Reading the interface between a minibinder and a tRNA methyltransferase

The starting design is a helical minibinder of 94 residues, set against the SAM-dependent TRM10-type domain of tRNA (guanine(9)-N1)-methyltransferase from Debaryomyces hansenii.

Target: RAKVAPQEQIDTDVKIIMDCEFDSLMNDKEIVSLSNQITRSYSAKKHSTYDVQLDITSFNKNLKKRFEKAIPQYDKWTNVTFVENDKLEDILPMDDKQALSKYVYLTADTDEVIDTLEPHHTYIIGGIVDKNRYKNLCLNKAQSLGLKIGRLPIDKFIKMNGRQVLATSHVFELCCKWFENDKDWGKAFNEVLPPRKVKG

Starting binder: MNSFYSEEEELEIEFKGLFDLLVEDAEEEGKPITLAQFAKFFNNELEVYGKKVSLSLIRRILRKAKDPDQLFDYFFEFLLGMTEEELEEYIEEN

This is the structural model for those sequences.
Amino acid sequence: RAKVAPQEQIDTDVKIIMDCEFDSLMNDKEIVSLSNQITRSYSAKKHSTYDVQLDITSFNKNLKKRFEKAIPQYDKWTNVTFVENDKLEDILPMDDKQALSKYVYLTADTDEVIDTLEPHHTYIIGGIVDKNRYKNLCLNKAQSLGLKIGRLPIDKFIKMNGRQVLATSHVFELCCKWFENDKDWGKAFNEVLPPRKVKG
Amino acid sequence: MNSFYSEEEELEIEFKGLFDLLVEDAEEEGKPITLAQFAKFFNNELEVYGKKVSLSLIRRILRKAKDPDQLFDYFFEFLLGMTEEELEEYIEEN
């Protein structure tokens, strides 16, 4: 299957930050799972007709060691940026409220729904695999940093069985598919999620 | 809260993504995936699950598999709980 050359992709002017500052909260299996979810996001990105920017941030501990051991070719990935900052706020415009207002932390733990991905905006997802052990983790972080918070309109398109949480890889792939499907979340969800989860 | 996939489905999707990247890299180089590359994939991923497989068995899997998808199937069945002996039998039957 052929990848799409970067110059052939349509620029969305949308960035996804995968906030990996939660490294110490994960065991070895969870680190492997997260690394594989990042790999899947990279695959989605290079096969999309749209260029959604992807930064993997706070990439500096066990996740980095996992990539160096198992996926050393990551250093040749030209369309994903690995940033070795310590904290998320180190790379955000914390001293410019107008610029900061263009950053939205996505989490299932809020009732604020985001219906569109806006150009010149950055959407942040928590880079963590925790099987929901850490309730409100990303919400509390985003609030402490004064970031806008939102969630994807999952409940409009998915049979609800309590609060559903999208895997990190699904979120990035959904963003790509949203652009590819004329900004139709229903079509994007149908392409990314298994049939039994989508409202018939 | 549960994910949208079962735990087994999530693992399969995640490892298949990594495996497919390995195959894609080999294809871009114009060469089939090497024994060394496959052995590295198997042992790196199995180690986290407390499993180990001999180079001899990895070589047999490479010769037996009809295509990359079957190669991945052998890996994933072993990861999920098949013993090395069960994998040897599975390979001989298919």

The binder's first helix runs along target residues S33 to K46, and its second meets the target around K29, R66 and K69. Its N-terminal loop reaches a largely hydrophobic patch that includes target I158, L166 and L193.

Every structure here, and every gain, loss or tie, is a computational estimate rather than a measurement. Each trial mutates the baseline, meaning the best design so far, and is compared with it. Mutated residues are always the binder's, and the partners they touch are the target's.

Q: Consider M1→L + Y5→V + I13→D + L21→E. In the loop, M1 grazes N132 and Y5 rests on H170 and P194. In helix 1, I13 meets R40, and L21 meets T39, Y42 and W77. Does predicted binding rise, fall or hold?

A: It falls. The binder shifts, with L1 on K159, V5 on R196 and K197, and D13 hardly reaching R40. E21 bonds to S43 and K46 but leaves Y42 and W77. Lost hydrophobic packing is a plausible cause, though no single mutation can be blamed.

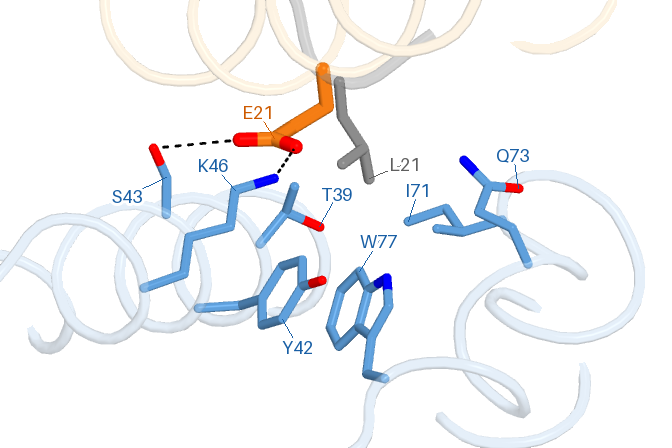
L21→E, with the old side chain gray, the new one orange, and target residues including Y42, K46 and W77 blue. Dashes in these pictures mark polar contacts in a single prediction; the text follows the consensus of the predictions, so the two can differ.

Q: D25 in helix 1 hydrogen-bonds to Q73. In helix 2, K40 brushes K69 and P72, N44 bonds to the K69 backbone, and E47 pairs with that lysine's charge. Would D25→S + K40→Y + N44→Q + E47→D hurt binding?

A: Yes, it is predicted to hurt badly. The binder cannot be placed reliably, so its new contacts are unknown. Disturbing several partners of K69 at once may be responsible.

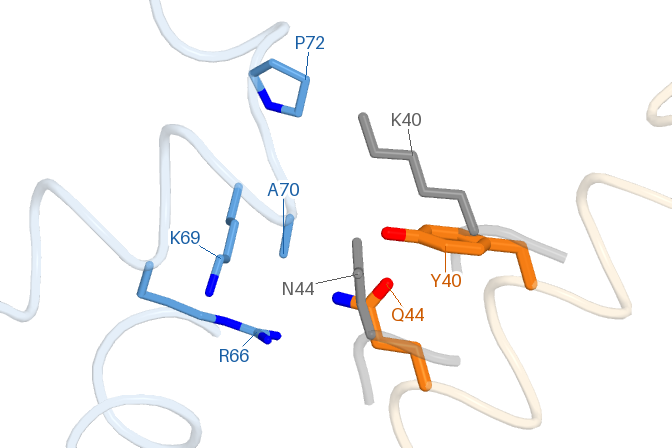
N44→Q and K40→Y beside target R66, K69, A70 and P72.

Q: Loop residue F4 nestles among I154, I158, Q164, L166, L193 and K197. Is the F4→Y variant a weaker or stronger partner?

A: Weaker, the prediction says. Y4 keeps L193 but otherwise moves to K159 and M160, while binder Y5 and E7 lose contacts. In this setting, the added hydroxyl seems to rearrange the loop.

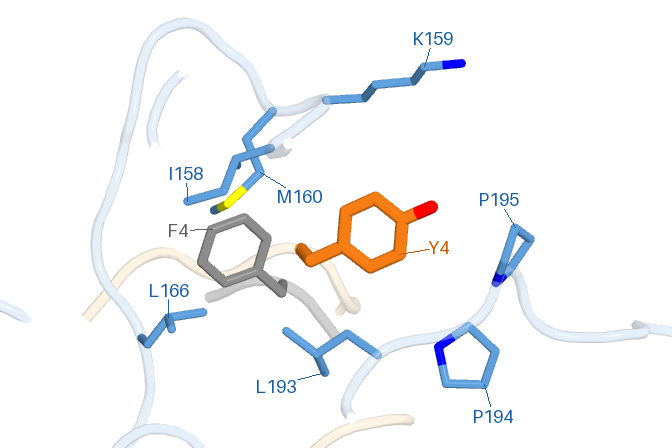
F4→Y with target I158, K159, M160, L166 and L193.

Q: N44 lies against K69 and hydrogen-bonds to its backbone. Before N44→L goes on an order sheet, does it hurt binding?

A: Yes, predicted binding probably suffers. L44 touches K69 and A70, but its side chain cannot hydrogen-bond, which may make it a poorer match for this polar spot.

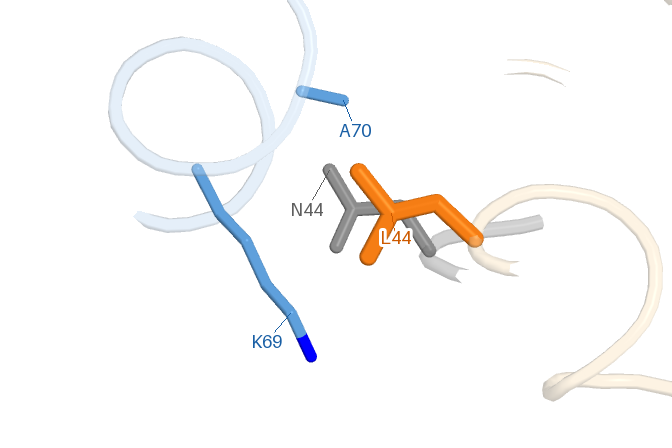
N44→L next to target K69 and A70.

Q: Consider N2→S + E10→I + I13→D + E14→L. Loop residue N2 skims N132, Q164 and V165. In helix 1, E10 grazes H170, I13 leans on R40, and E14 hydrogen-bonds to S33 and Q37. What happens to binding?

A: Predicted binding drops sharply, and the binder sits differently. S2 brushes F157 and N190, I10 meets I158 and V165, D13 pairs with R40, and L14 lies on A167 and H170. Losing E14's hydrogen bonds may contribute.

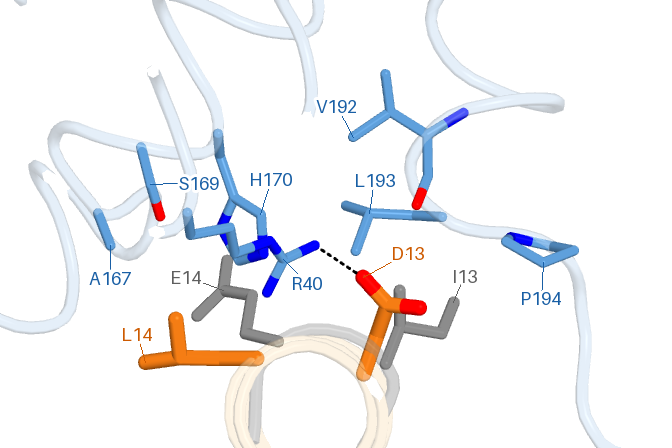
E14→L and I13→D near target R40, A167, H170 and L193, with the old binder laid onto the new pose.

Q: M1, at the tip of the loop, only just reaches N132. Would M1→W hurt how the binder sticks?

A: Yes, it is predicted to hurt. W1 lies against L166, A167 and H170 and forms a backbone hydrogen bond with V165, but binder E7 loses its salt bridge to K131, and D25 its bond to Q73. Accommodating the large ring may cost more than it brings.

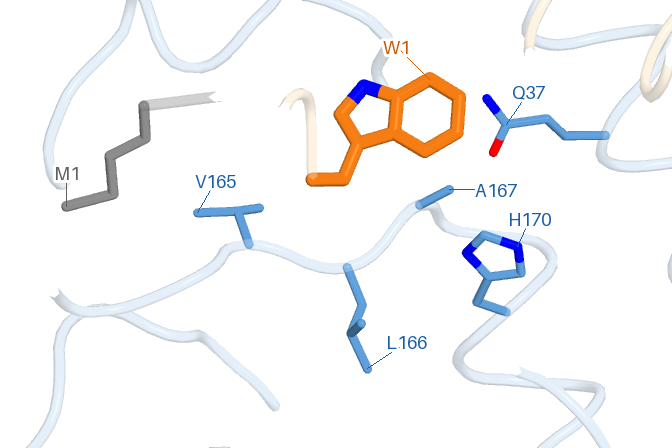
M1→W near target V165, L166, A167 and H170, with the old binder overlaid on the new pose.

Q: F4 occupies the hydrophobic patch, and F15 in helix 1 touches V32. L21 meets T39, Y42 and W77, while V48 in helix 2 meets D28, K29 and V32. Is F4→Y + F15→H + L21→Y + V48→P a weaker or stronger partner?

A: Stronger, as modelled, and all four mutations enter the baseline. Y21 keeps the leucine's partners, adds I71 and hydrogen-bonds to W77. Y4 retains only L193, H15 grazes V32 and N36, and P48 rests on D28 and K29. Y21, offering both a ring and a hydroxyl, could explain the gain, but its effect is not isolated.

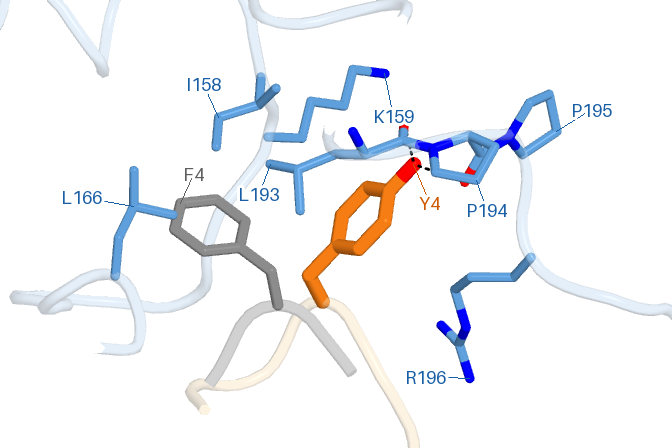
F4→Y among target I158, L166, L193 and P194.

Q: P48 now rests on D28 and K29. Before P48→W is ordered, does it harm binding?

A: Yes, predicted binding suffers greatly. W48 touches both residues and V32 too, so the contacts do not explain the loss. Tryptophan may be too bulky where valine and proline fit.

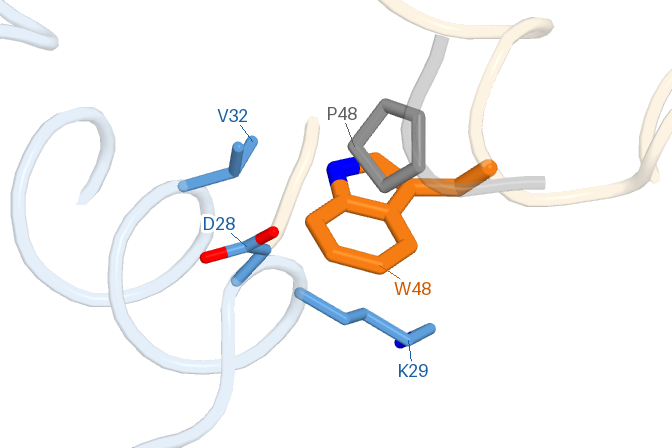
P48→W against target D28, K29 and V32.

Q: Consider F38→A + E45→Q + Y74→F + M82→L. Only E45, in helix 2, has steady target contacts: a hydrogen bond to N36 and a salt bridge to R66. Does this set raise, lower or preserve binding?

A: It roughly preserves predicted binding, and the baseline stays. Q45 hydrogen-bonds to both partners, suggesting that a charge is not essential here. The other three remain off the interface.

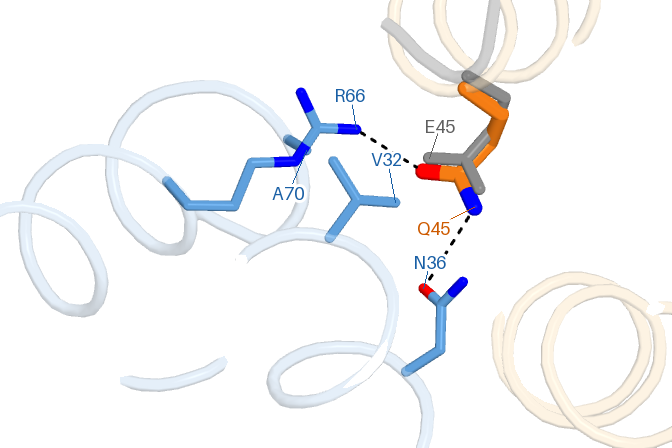
E45→Q with target V32, N36, R66 and A70.

Q: N2 lightly brushes Q164 and V165. Would N2→Y weaken the binder's hold?

A: No real effect is predicted, and the mutation is not kept. Y2 hydrogen-bonds to S33 and Q37 and touches V129 and A167. Pinning down a flexible chain end may cost as much as those contacts supply.

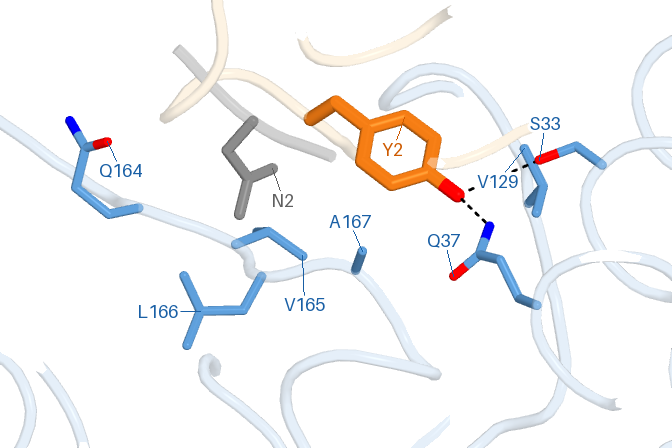
N2→Y with target S33, Q37, V129 and A167.

Q: E9 in helix 1 forms a salt bridge with R196, while R59 in helix 3 has no lasting target contact. Is E9→Q + R59→K a weaker or stronger partner?

A: Stronger, by prediction, and both mutations carry forward. Q9 hydrogen-bonds to the R196 backbone, K59 stays off the interface, and binder E10 gains a bond to H170. Removing a charge from this acidic stretch may help it settle, though neither mutation is tested alone.

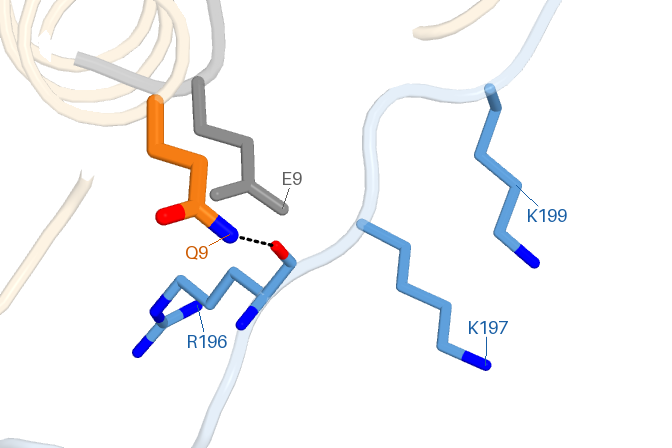
E9→Q beside target R196, K197 and K199.

Q: In this baseline, N44 lies against K69 and A70. Before N44→D joins an order, does it hurt binding?

A: No, it is predicted to help, and it joins the baseline. D44 keeps A70 and forms a salt bridge with K69. Aspartate is nearly the same size as asparagine, so the gain likely comes from placing a negative charge beside the lysine.

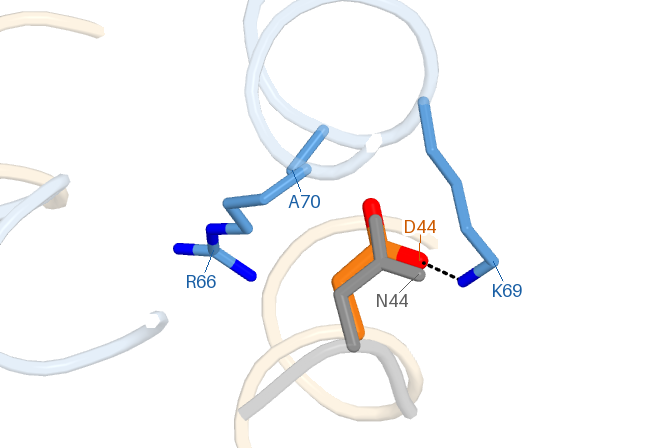
N44→D with target R66, K69 and A70.

Q: Consider Y4→W + Y5→D + L18→W + E28→D. Y4 and Y5 hydrogen-bond to the backbones of L193 and P194, respectively. In helix 1, L18 sits on N36 and I71, and E28 pairs with K3. Does binding rise, fall or hold?

A: It falls steeply in the prediction, and no dependable arrangement emerges. The tryptophans may crowd their sites, while the aspartates remove a ring and shorten a charged side chain's reach.

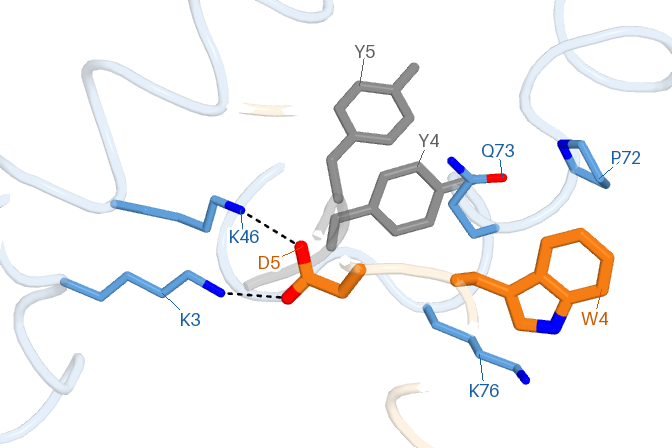
Y4→W and Y5→D, with the old binder laid onto the new pose and target K3, K46, P72 and Q73 drawn.

Q: Q9 now only skims R196 and K197, and P48 contacts D28, K29 and V32. Would Q9→Y + P48→D hurt how the binder sticks?

A: Yes, a large loss is expected, and the binder's position becomes uncertain. Repulsion between binder D48 and target D28 is one possibility, but Y9 may share the blame.

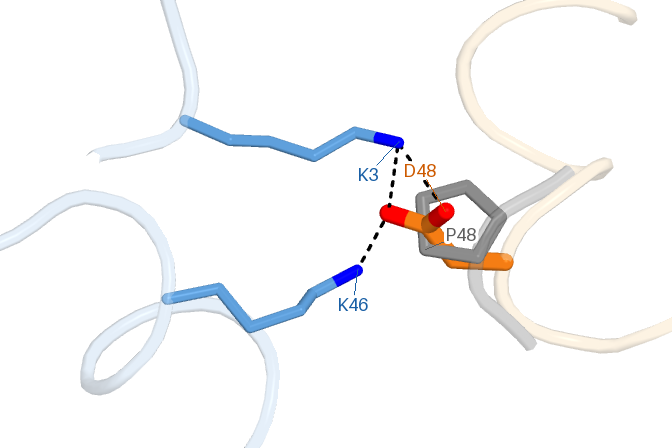
P48→D, with the old binder overlaid on the new pose and target K3 and K46 drawn.

Q: In helix 1, E8 has no regular partner, E14 bonds to S33 and Q37, and L22 grazes Q73. Y49 in helix 2 leans on K29. Is E8→K + E14→N + L22→S + Y49→D a weaker or stronger partner?

A: Much weaker, as computed, with no trustworthy placement. Asparagine may be too short to keep E14's bonds, and losing Y49's ring could add to the damage.

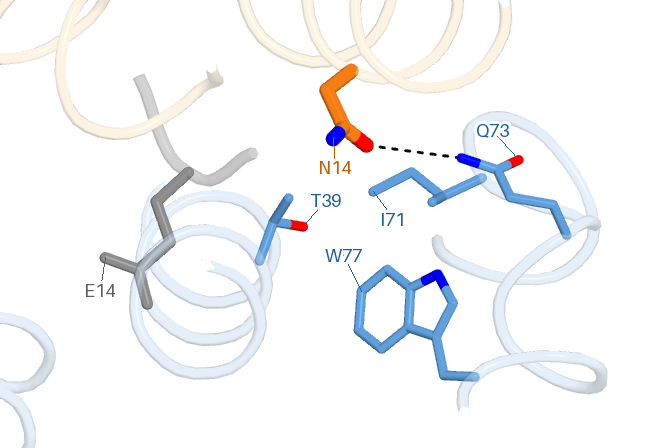
E14→N, with the old binder laid onto the new pose and target T39, I71, Q73 and W77 drawn.

Q: Y4 touches I158, F189 and L193 and hydrogen-bonds to the L193 backbone. Before Y4→L goes on the order sheet, does it hurt?

A: Yes, predicted binding suffers. L4 sits among I158, Q164, L166 and L193, but lacks the F189 contact and the hydrogen bond. Hydrophobic character alone seems insufficient.

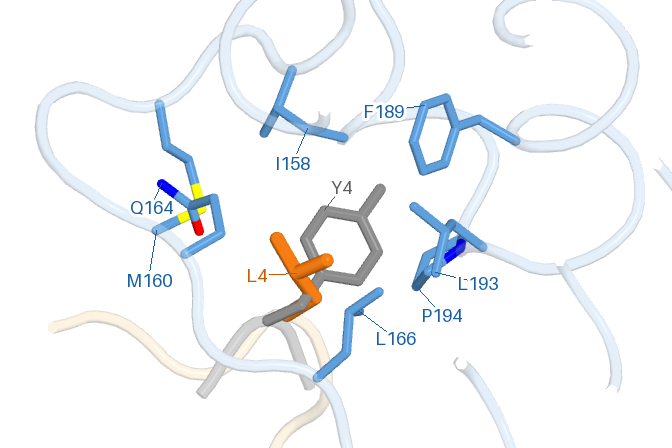
Y4→L among target I158, Q164, L166, F189 and L193.

Q: Consider Y4→F + I13→M. Y4 holds the L193 backbone, and I13 now lies against R40, H170 and R196. Does the pair raise, lower or preserve binding?

A: It lowers predicted binding. F4 spreads across the hydrophobic patch without the bond to L193, and M13 keeps only H170. Since phenylalanine beats tyrosine in the starting design, either M13 causes the loss or the preference at position 4 depends on the surrounding sequence.

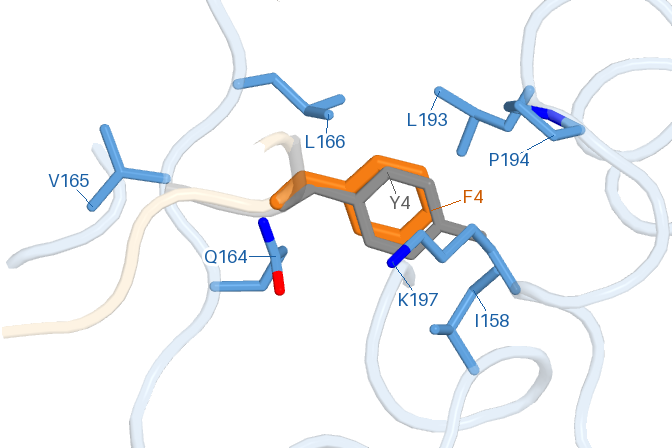
Y4→F with target I158, Q164, L166, L193 and K197.

Q: E14 lies against S33 and Q37 and hydrogen-bonds to both. Would E14→Y loosen the binder's hold?

A: Yes, it is predicted to hurt severely, leaving no reliable view of the new contacts. A bulky ring probably cannot replace a carboxylate that accepts hydrogen bonds from both neighbors.

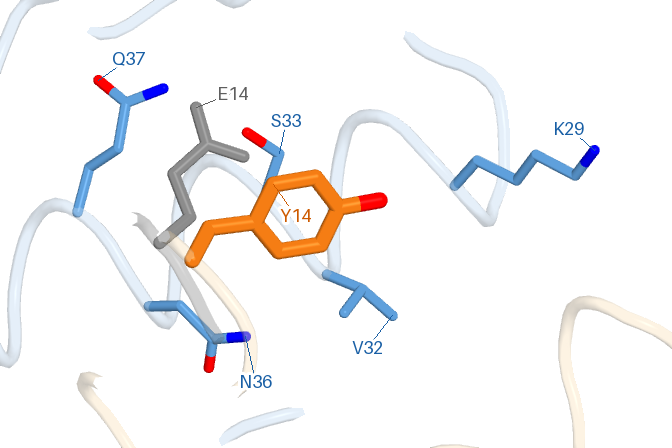
E14→Y near target V32, S33, N36 and Q37.

The best design overall carries F4→Y + E9→Q + F15→H + L21→Y + N44→D + V48→P + R59→K. It is predicted to bind far better than the start, and its interface is modelled with confidence.

Final binder: MNSYYSEEQELEIEHKGLFDYLVEDAEEEGKPITLAQFAKFFNDELEPYGKKVSLSLIKRILRKAKDPDQLFDYFFEFLLGMTEEELEEYIEEN

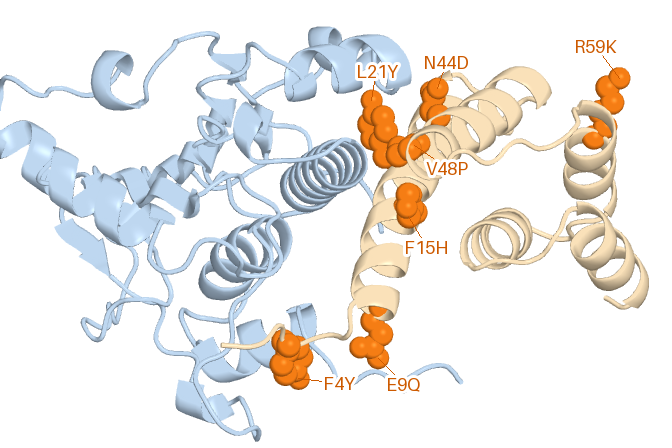
The whole final complex, with the target pale blue, the binder pale orange, and side chains that differ from the start as orange spheres.

Along the binder's first helix, the predictions favor glutamate at 14, facing target S33 and Q37. Every variant that replaces it fares far worse, including a single mutation. The best design flanks it with hydrophobic I13 and L18, and sets Y21 against target T39, Y42 and W77. These three positions, like the neutral Q9, are tested only in combinations.

Acidic side chains suit the target's lysines. Binder D44 and E47 pair with K69, and E7, E24 and E28 pair with K131, K46 and K3, with the clearest evidence for D44. Position 45 appears to accept glutamate or glutamine. Position 48 seems to need a compact, uncharged residue, and the loop does best with aromatic rings at 4 and 5, both tyrosines bonded to the target backbone in the final design.

The predictions argue against tryptophan at 1 or 48, leucine at 4 and probably at 44, and, less directly, acids in place of the packing residues at 5, 13, 21, 48 and 49. They favor side chains that match their site in size and polarity over those that simply touch more of the target.